Design review: an antibody Fv against a bacterial LAGLIDADG domain-containing protein

The target is a bacterial protein annotated as containing a LAGLIDADG homing endonuclease domain, and the sequence used may be just one domain of it. The binding site is mostly helical, with adjoining loops and a little strand.

Target sequence: MQGNKTLVNAPEDKVFWVHDGPKLRNLVDLRDLLQGLKESMFKFHVSEAKNDFANWINDVLGEAELAKKLRKIKSKRYTFKALNNYLVDHFGV

Starting heavy and light chains: VH: QVQLVQSGSELKKPGASVKVSCKASEYTFTSYPINWVKQAPGQGFEWMGWINTAAGEATYAQGFTGRFVFSLDTSVSTAYLQISSLKAEDTATYYCANKQDYEMEYWGQGTTVTVSS VL: DVVMTQTPPSLPVNPGEPASISCRSSQSLLGIYGETELHWYLQKPGQSPQLLIYKVSNRASGVPDRFSGSGSGTDFTLKISWVEAEDVGVYFCSQDLGVSDTFGGGTKLEIK

A model of the two together, with the target as the first chain:
């Protein structure tokens, strides 16, 4: 088991703007969102061609390993499960 | 068209091991996670967890974190469930299912593992 | 884990009559942004389970419109407006809102 990382908040000008939804500051905000998020809101950000969450995680939050794990997942439910595992394993949350 | 074909039923003694296979066809194996589900005789279902087929990373439900191992061989589009130190309570039918989208959910035919002393 | 309680455990029905199956969860299945993660499966004799209804009320592909789902929060119902011989099997509700998926104990539907 790796040592726990400290949760990073996005800078104010780089928070994630969920389509028809809230602003996200960190990975915990994203996990909370994904639990029961509407499919239309999720599919706006994740399709066969793109994953806006993975891009933000990599580019703003600096979690390249997590971004790679999520990039091929096209379902909200499994994005949530994979993110939760990563948070528990690496951040203790 | 999409198919998940599981290995045949097994009769085992307590303390042995078993490895159940789940071979996928007619879709890109690494595009959908594989779930494992246990159904004891005359009982309902217990979700055992899932494996991310792109990353090769397994997630286990509580109660399945010890003697149960999910693995893959992507060269033959196959997922595996291995159960070690078999107990009588492991007697069940085990299903694999590819699940990412409710409209494209497919289940294997099931593999019955019988553990008897 | 979320406990799913199904009633009745056994449901004998005459052909052509309606049937109703209840499922209750130990906590709300409603997500913050509006999705309710309650699903129904049918396992016909000798077969693997198949998805019947997803997200409370959406019929899976190929499911006849005599099947309908309803409910909210913690209380859910599957209805068959007219039971046919092919409907025999065990019906399960399930949830996948949280980290772990859980299933109800099942309702065995039988023709009287």
């Amino acid at each position: 088991m790796q040592g726990n990382k400290t949760l990073v908040n996005a800078p104010e000008d780089k928070v994630f703007w969920v389509h028809d939804g809230p602003k996200l500051r960190n990975l915990v905000d994203l996990r909370d969102l994904l639990q029961g998020l509407k499919e239309s809101m999720f599919k706006f950000h994740v399709s066969e061609a793109k994953n806006d969450f993975a891009n933000w995680i990599n580019d703003v939050l600096g979690e390249a390993e997590l971004a790679k794990k999520l990039r091929k997942i096209k379902s909200k439910r499994y994005t949530f499960k994979a993110l939760n595992n990563y948070l528990v394993d690496h951040f203790g949350v | 068209q999409v198919q998940l074909v599981q290995s045949g039923s097994e009769l085992k003694k307590p303390g042995a091991s078993v490895k159940v296979s789940c071979k996928a066809s007619e879709y890109t194996f690494t595009s959908y996670p594989i779930n494992w589900v246990k159904q004891a005789p005359g009982q309902g279902f217990e979700w055992m967890g899932w494996i991310n087929t792109a990353a090769g990373e397994a997630t286990y439900a509580q109660g399945f974190t010890g003697r149960f191992v999910f693995s893959l061989d992507t060269s033959v589009s196959t997922a595996y469930l291995q159960i070690s130190s078999l107990k009588a309570e492991d007697t069940a039918t085990y299903y694999c299912a590819n699940k990412q989208d409710y409209e494209m959910e497919y289940w294997g035919q099931g593999t019955t593992v019988t553990v008897s002393s | 884990d979320v406990v799913m309680t199904q009633t009745p455990p056994s449901l004998p029905v005459n052909p052509g009559e309606p049937a109703s199956i209840s499922c209750r969860s130990s906590q709300s299945l409603l997500g913050i942004y509006g999705e309710t993660e309650l699903h129904w499966y049918l396992q016909k004799p000798g077969q693997s389970p198949q998805l019947l209804i997803y997200k409370v009320s959406n019929r899976a592909s190929g499911v006849p419109d005599r099947f309908s789902g309803s409910g909210s929060g913690t209380d859910f119902t599957l209805k068959i407006s007219w039971v046919e011989a092919e409907d025999v099997g065990v019906y399960f509700c399930s949830q996948d809102l949280g980290v772990s998926d859980t299933f109800g104990g099942g309702t065995k539907l039988e023709i009287k």

Numbering is sequential along each chain, and binder residues are marked heavy or light. All structures and binding effects here are computed, not measured, and may be mistaken.

Mutant 1. Once light Y33L and light E37G are introduced, the Fv is predicted to become a much weaker binder. In the starting design, light Y33 rests against target P22 and L33, and light E37 forms a salt bridge with target K76. The mutant has no reliable pose. Losing the aromatic ring, the charge or both could be responsible, and the starting design stays.

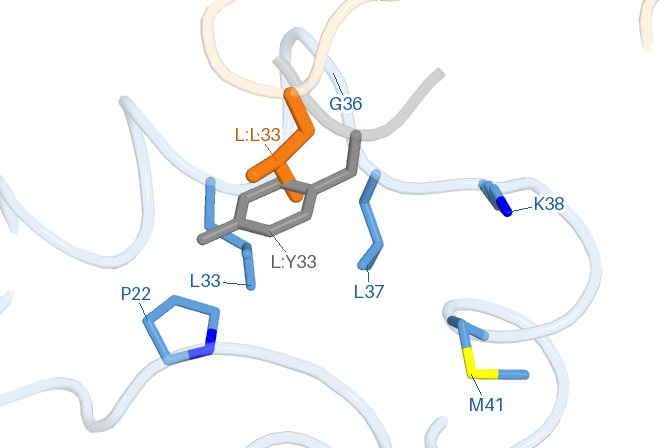
Light Y33L near target P22, L33 and K38, with the old side chain gray, the new one orange and target residues blue. These views use one predicted model apiece and draw its polar contacts as dashes; the text counts only contacts that most of the models share.

Mutant 2. With light G31S, binding is expected to decrease relative to the starting design. The glycine only grazes target Q35 and G36, whereas serine packs against G36. New contacts appear elsewhere, but light Y33 leaves target P22 and light E35 loses its backbone hydrogen bond to target G36. Even a small side chain seems to disturb how CDR-L1 sits, and the edit is dropped.

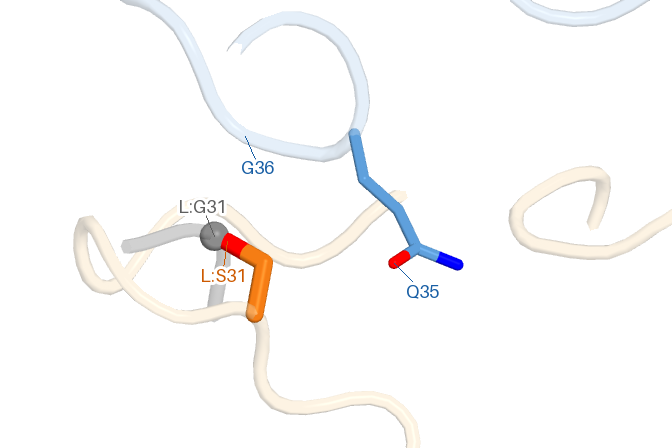
Light G31S beside target Q35 and G36.

Mutant 3. Versus the starting design, the mutant with heavy T59R and light V99D is probably a far weaker binder. Heavy T59 originally hydrogen-bonds to target N85, while light V99 lies against target F80 and N84 with its backbone bonded to K81. No dependable pose remains. Aspartate may be costly to bury against phenylalanine, and arginine may be unwelcome on a lysine-rich surface. Neither edit is kept.

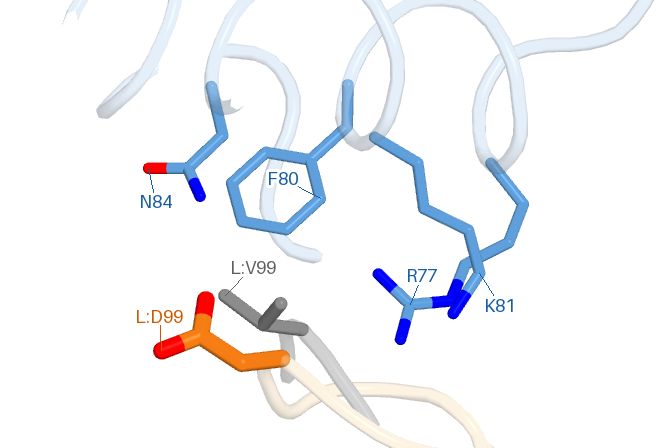
Light V99D laid onto the earlier design's pose, near target F80, K81 and N84.

Mutant 4. Once heavy P33S and light D96K are made, predicted binding becomes much weaker. The proline packs against target Y78, and the aspartate sits at the edge of target R77. The model cannot place the mutant with confidence. Repulsion between the new lysine and R77 is a plausible cause, though serine also offers Y78 less nonpolar surface. Both edits are discarded.

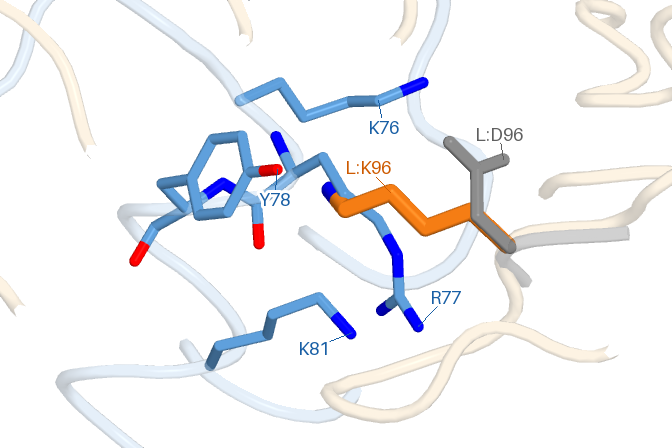
Light D96K laid onto the earlier design's pose, near target K76, R77, Y78 and K81.

Mutant 5. With light A60V, binding is expected to increase over the starting design. Neither alanine nor valine at this CDR-L2 position makes steady contact with the target. Light E35 gains a hydrogen bond to the backbone of target E39, so the effect may be indirect, but the contacts do not show how. This becomes the best design so far.

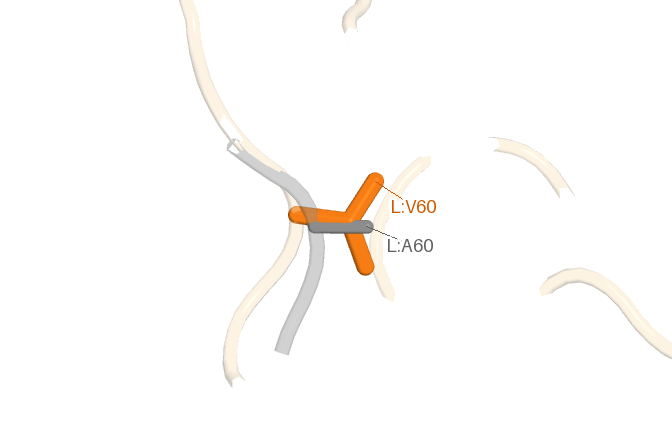
Light A60V, with no target residue close enough to draw.

Mutant 6. Versus the best design so far, the mutant with heavy A55I and light S100T is probably the stronger binder. In CDR-H2, alanine hardly reaches target K69, while isoleucine packs against it, as suits the long nonpolar stem of a lysine. Light position 100 only brushes target K81 before and after. The isoleucine offers the more visible explanation, but it is not tested alone. Both edits are carried forward.

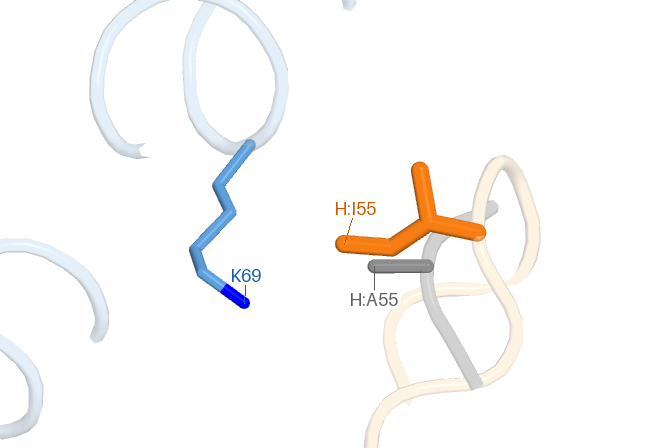
Heavy A55I beside target K69.

Mutant 7. Once heavy P33A and heavy K99L are introduced, the Fv is predicted to bind neither more tightly nor more weakly. Alanine still packs against target Y78. Leucine keeps the backbone hydrogen bond to target R77 but gives up the lysine's packing on R77 and Y78, while light D96 moves against R77. Removing a positive charge near the arginine may offset the lost packing. The edits are not kept.

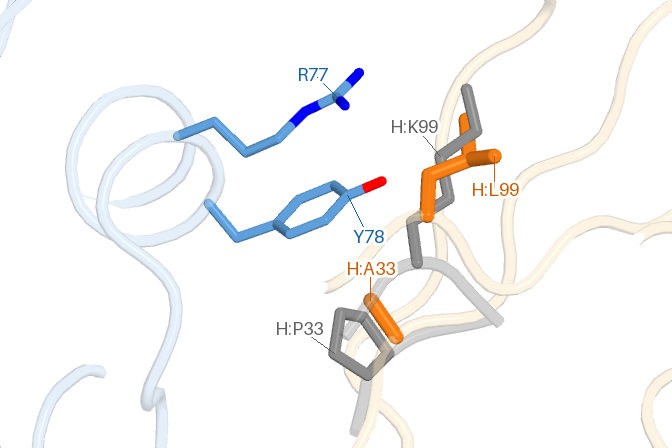
Heavy K99L and heavy P33A beside target R77 and Y78.

Mutant 8. With heavy E57K and light V99T, binding is expected to fall far below the best design so far. Heavy E57 forms a salt bridge with target K69, so the reversal would put like charges together. Threonine keeps the shape of light V99 but brings a hydroxyl toward target F80. No credible pose emerges, the cost cannot be divided between the edits, and both are dropped.

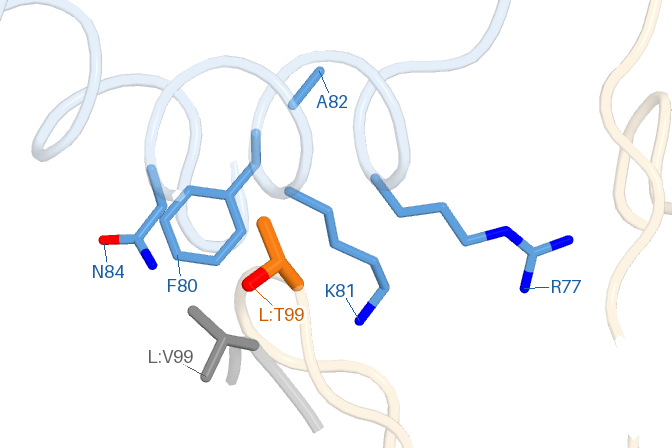
Light V99T laid onto the earlier design's pose, near target F80, K81 and N84.

Mutant 9. Versus the best design so far, the mutant with heavy T59Y and heavy K99D is probably the stronger binder. Threonine by now only skims target N85, whereas tyrosine covers both A82 and N85. In CDR-H3, the lysine's packing and backbone bond to target R77 give way to a salt bridge, and the aspartate hydrogen-bonds to Y78 while still packing against it. Heavy N35 and light D101 also gain polar contacts with R77, though heavy Y102 loses its packing there and light K55 its packing on target E39. Better charge pairing and broader coverage could both contribute, and both edits are kept.

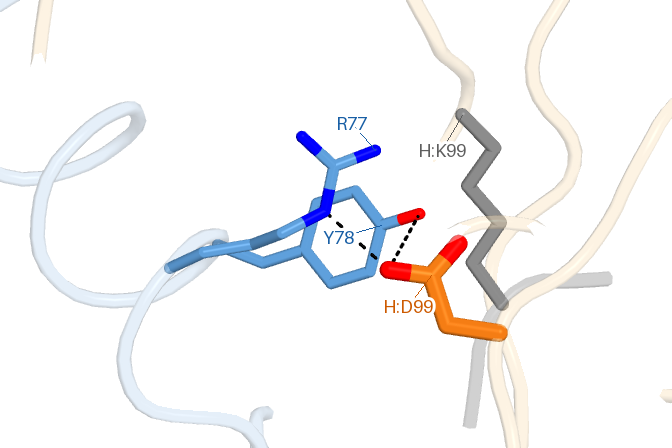
Heavy K99D beside target R77 and Y78.

Mutant 10. Once heavy Y59S and light G31Y are introduced, the Fv becomes a weaker binder in the prediction. Serine hydrogen-bonds to target N85 but gives up the ring's packing on A82 and N85. The new light Y31 lies against target Q35, where glycine scarcely reaches, and light E37 loses its packing on target G36. Either the lost ring or a crowded CDR-L1 could explain the result. Neither edit is retained.

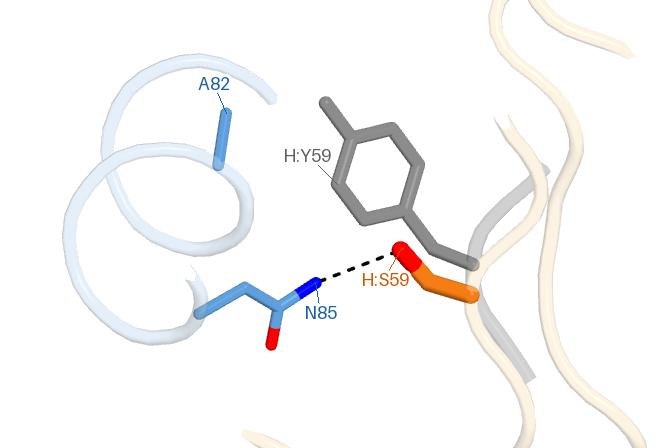
Heavy Y59S beside target A82 and N85.

Mutant 11. With heavy P33F and light G34S, binding is expected to decrease sharply. Phenylalanine keeps the proline's contact with target Y78, adds a backbone hydrogen bond to it and reaches I73. However, heavy W50 shifts from target Y78 and A82 to N85, and heavy W47 leaves target K81. Light G34 grazes target G36 and K38, and serine only G36. The bulky ring may displace the tryptophans, or the light loop may need its glycine. Both edits are dropped.

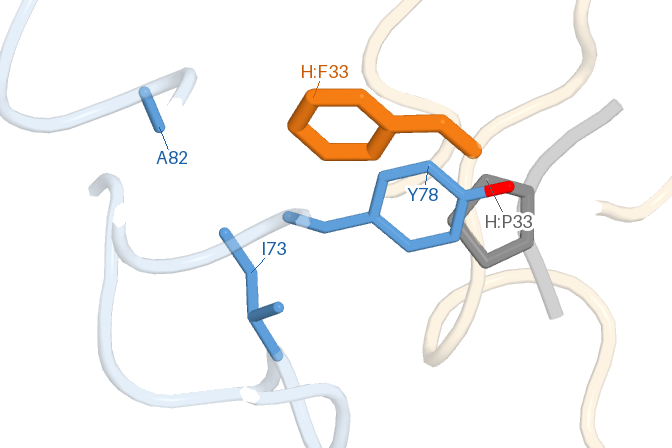
Heavy P33F beside target I73, Y78 and A82.

Mutant 12. Versus the best design so far, the mutant with light G31S and light L97Q is probably the weaker binder. Serine packs against target G36 and hydrogen-bonds to its backbone, while light E37 loses its packing there. Glutamine keeps the backbone bond to target Q35 but not the leucine's packing. Light G31S already lowers predicted binding alone in mutant 2, so the glutamine's share is uncertain. Neither is kept.

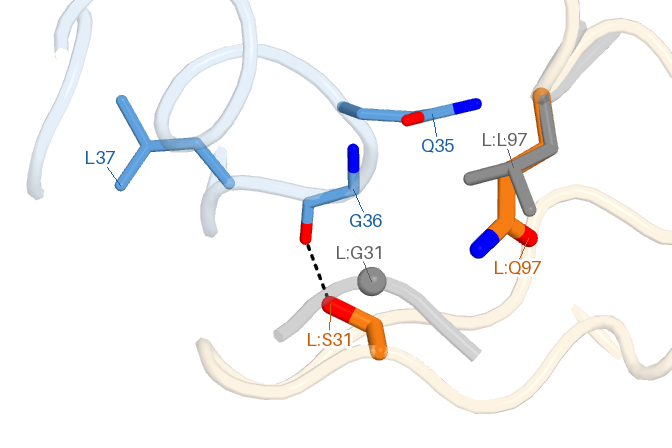
Light L97Q and light G31S beside target Q35, G36 and L37.

Mutant 13. Once heavy N52W and light V99F are introduced, predicted binding stays about level. Tryptophan packs against target K69, I73 and A82, where asparagine only brushes the first two. Phenylalanine keeps the valine's contacts and adds target R31. In exchange, heavy Y59 leaves target A82 and light G98 loses its backbone bond to target K81. The large rings appear to trade old contacts for new ones, and the best design so far is unchanged.

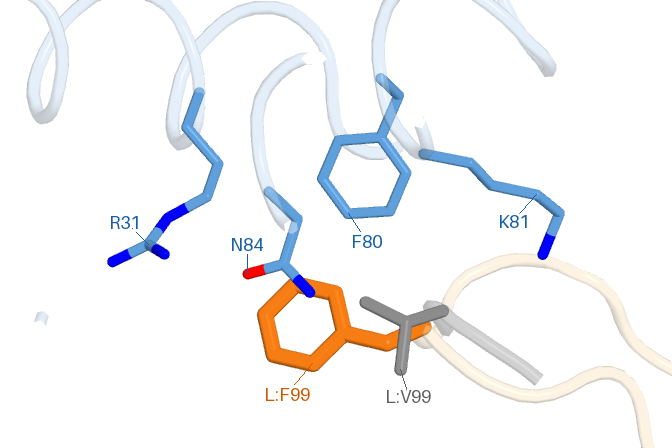
Light V99F beside target R31, F80, K81 and N84.

Mutant 14. With heavy P33L and light G34L, binding is expected to drop steeply. Heavy L33 still packs against target Y78, but heavy D99 loses its hydrogen bond to that tyrosine. Light L34 hardly contacts the target, yet its loop makes different contacts: light I32 gains a backbone bond to target Q35, while light Y33 loses one to target K38. As in mutant 11, crowding near Y78 cannot be separated from loss of the glycine. Both edits are discarded.

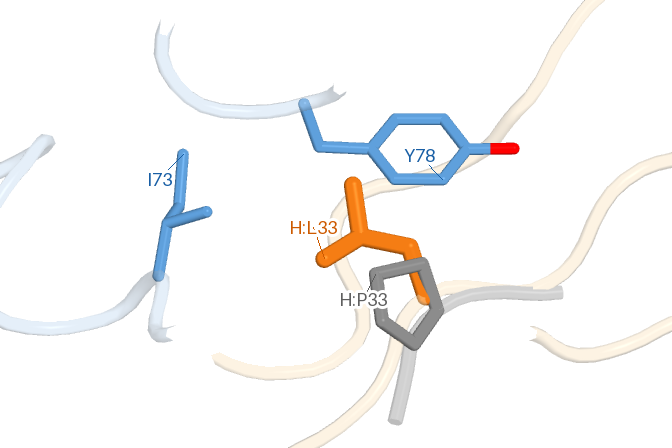
Heavy P33L beside target I73 and Y78.

Mutant 15. Versus the best design so far, the mutant with light K55A and light L97A is probably a much weaker binder. Light K55 forms a salt bridge with target E39, despite lying near target K76, and alanine makes no steady contact. Light A97 retains the backbone bond to target Q35 but loses the packing. Light Y33 and light E37 also lose contacts with target K38 and G36, respectively, suggesting a looser hold on this loop. Neither edit is kept.

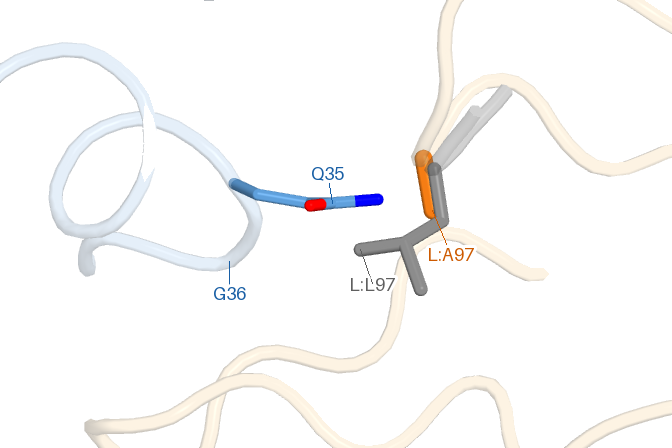
Light L97A beside target Q35 and G36.

Mutant 16. Once light I32L and light L97A are introduced, the Fv is predicted to become a weaker binder. Light position 32 stays peripheral, shifting from target D32 and Q35 toward Q35 and G36. Light A97 again loses its packing on Q35, and the same light Y33 and light E37 contacts disappear. The drop is smaller than in mutant 15, which suggests that light K55 matters, although light I32L clouds the comparison. These edits are dropped too.

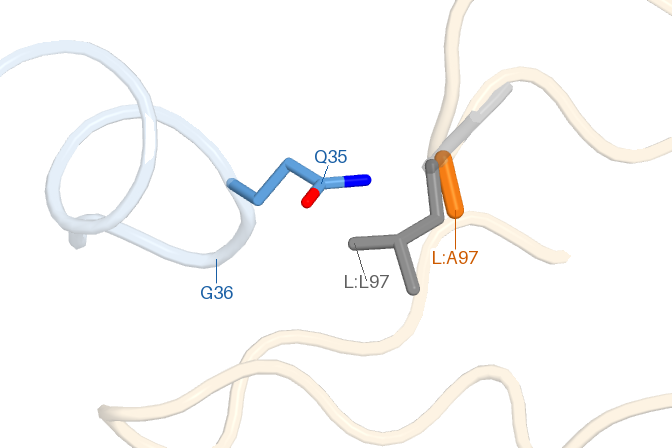
Light L97A beside target Q35 and G36.

The best design overall is mutant 9, carrying heavy A55I, T59Y and K99D with light A60V and S100T. Its modelled interface is confident, and its predicted binding is far better than the starting design's.

Final heavy and light chains: VH: QVQLVQSGSELKKPGASVKVSCKASEYTFTSYPINWVKQAPGQGFEWMGWINTAIGEAYYAQGFTGRFVFSLDTSVSTAYLQISSLKAEDTATYYCANDQDYEMEYWGQGTTVTVSS VL: DVVMTQTPPSLPVNPGEPASISCRSSQSLLGIYGETELHWYLQKPGQSPQLLIYKVSNRVSGVPDRFSGSGSGTDFTLKISWVEAEDVGVYFCSQDLGVTDTFGGGTKLEIK

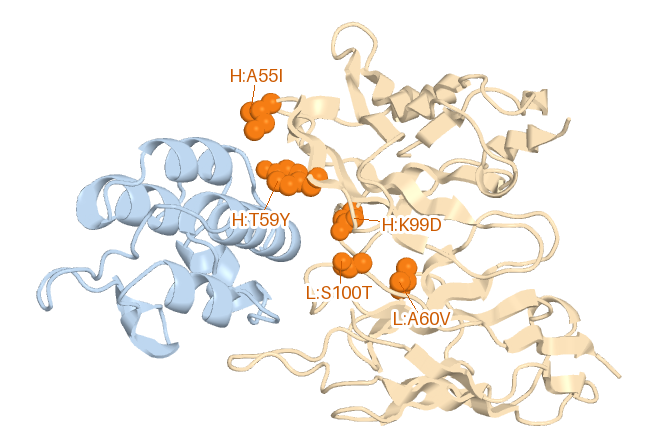
The final complex, with the target pale blue, the binder pale orange and side chains that differ from the start as orange spheres.

The predictions favor acidic side chains facing the target's basic residues: heavy D99 and light D96 at R77, light D101 at R77 and K81, heavy E57 at K69, and light E37 at K76. Target E39 takes the opposite charge, from light K55.

Around these pairs, they favor nonpolar and aromatic packing. A compact residue at heavy 33 joins heavy W50 on target Y78, heavy Y59 covers target A82 and N85, and heavy I55 lies by target K69 and K72. Light 99 appears to need a hydrophobic side chain against target F80, light L97 packs on target Q35, and light Y33 rests on target P22 and L33. Glycines at light 31 and 34 seem to help CDR-L1 keep its backbone bonds to target G36 and K38.

The predictions argue against replacing those glycines, adding positive charge near target K69 or R77, enlarging heavy 33, or trimming light K55 and light L97. Most of this rests on paired edits, so the role of any single position remains an inference.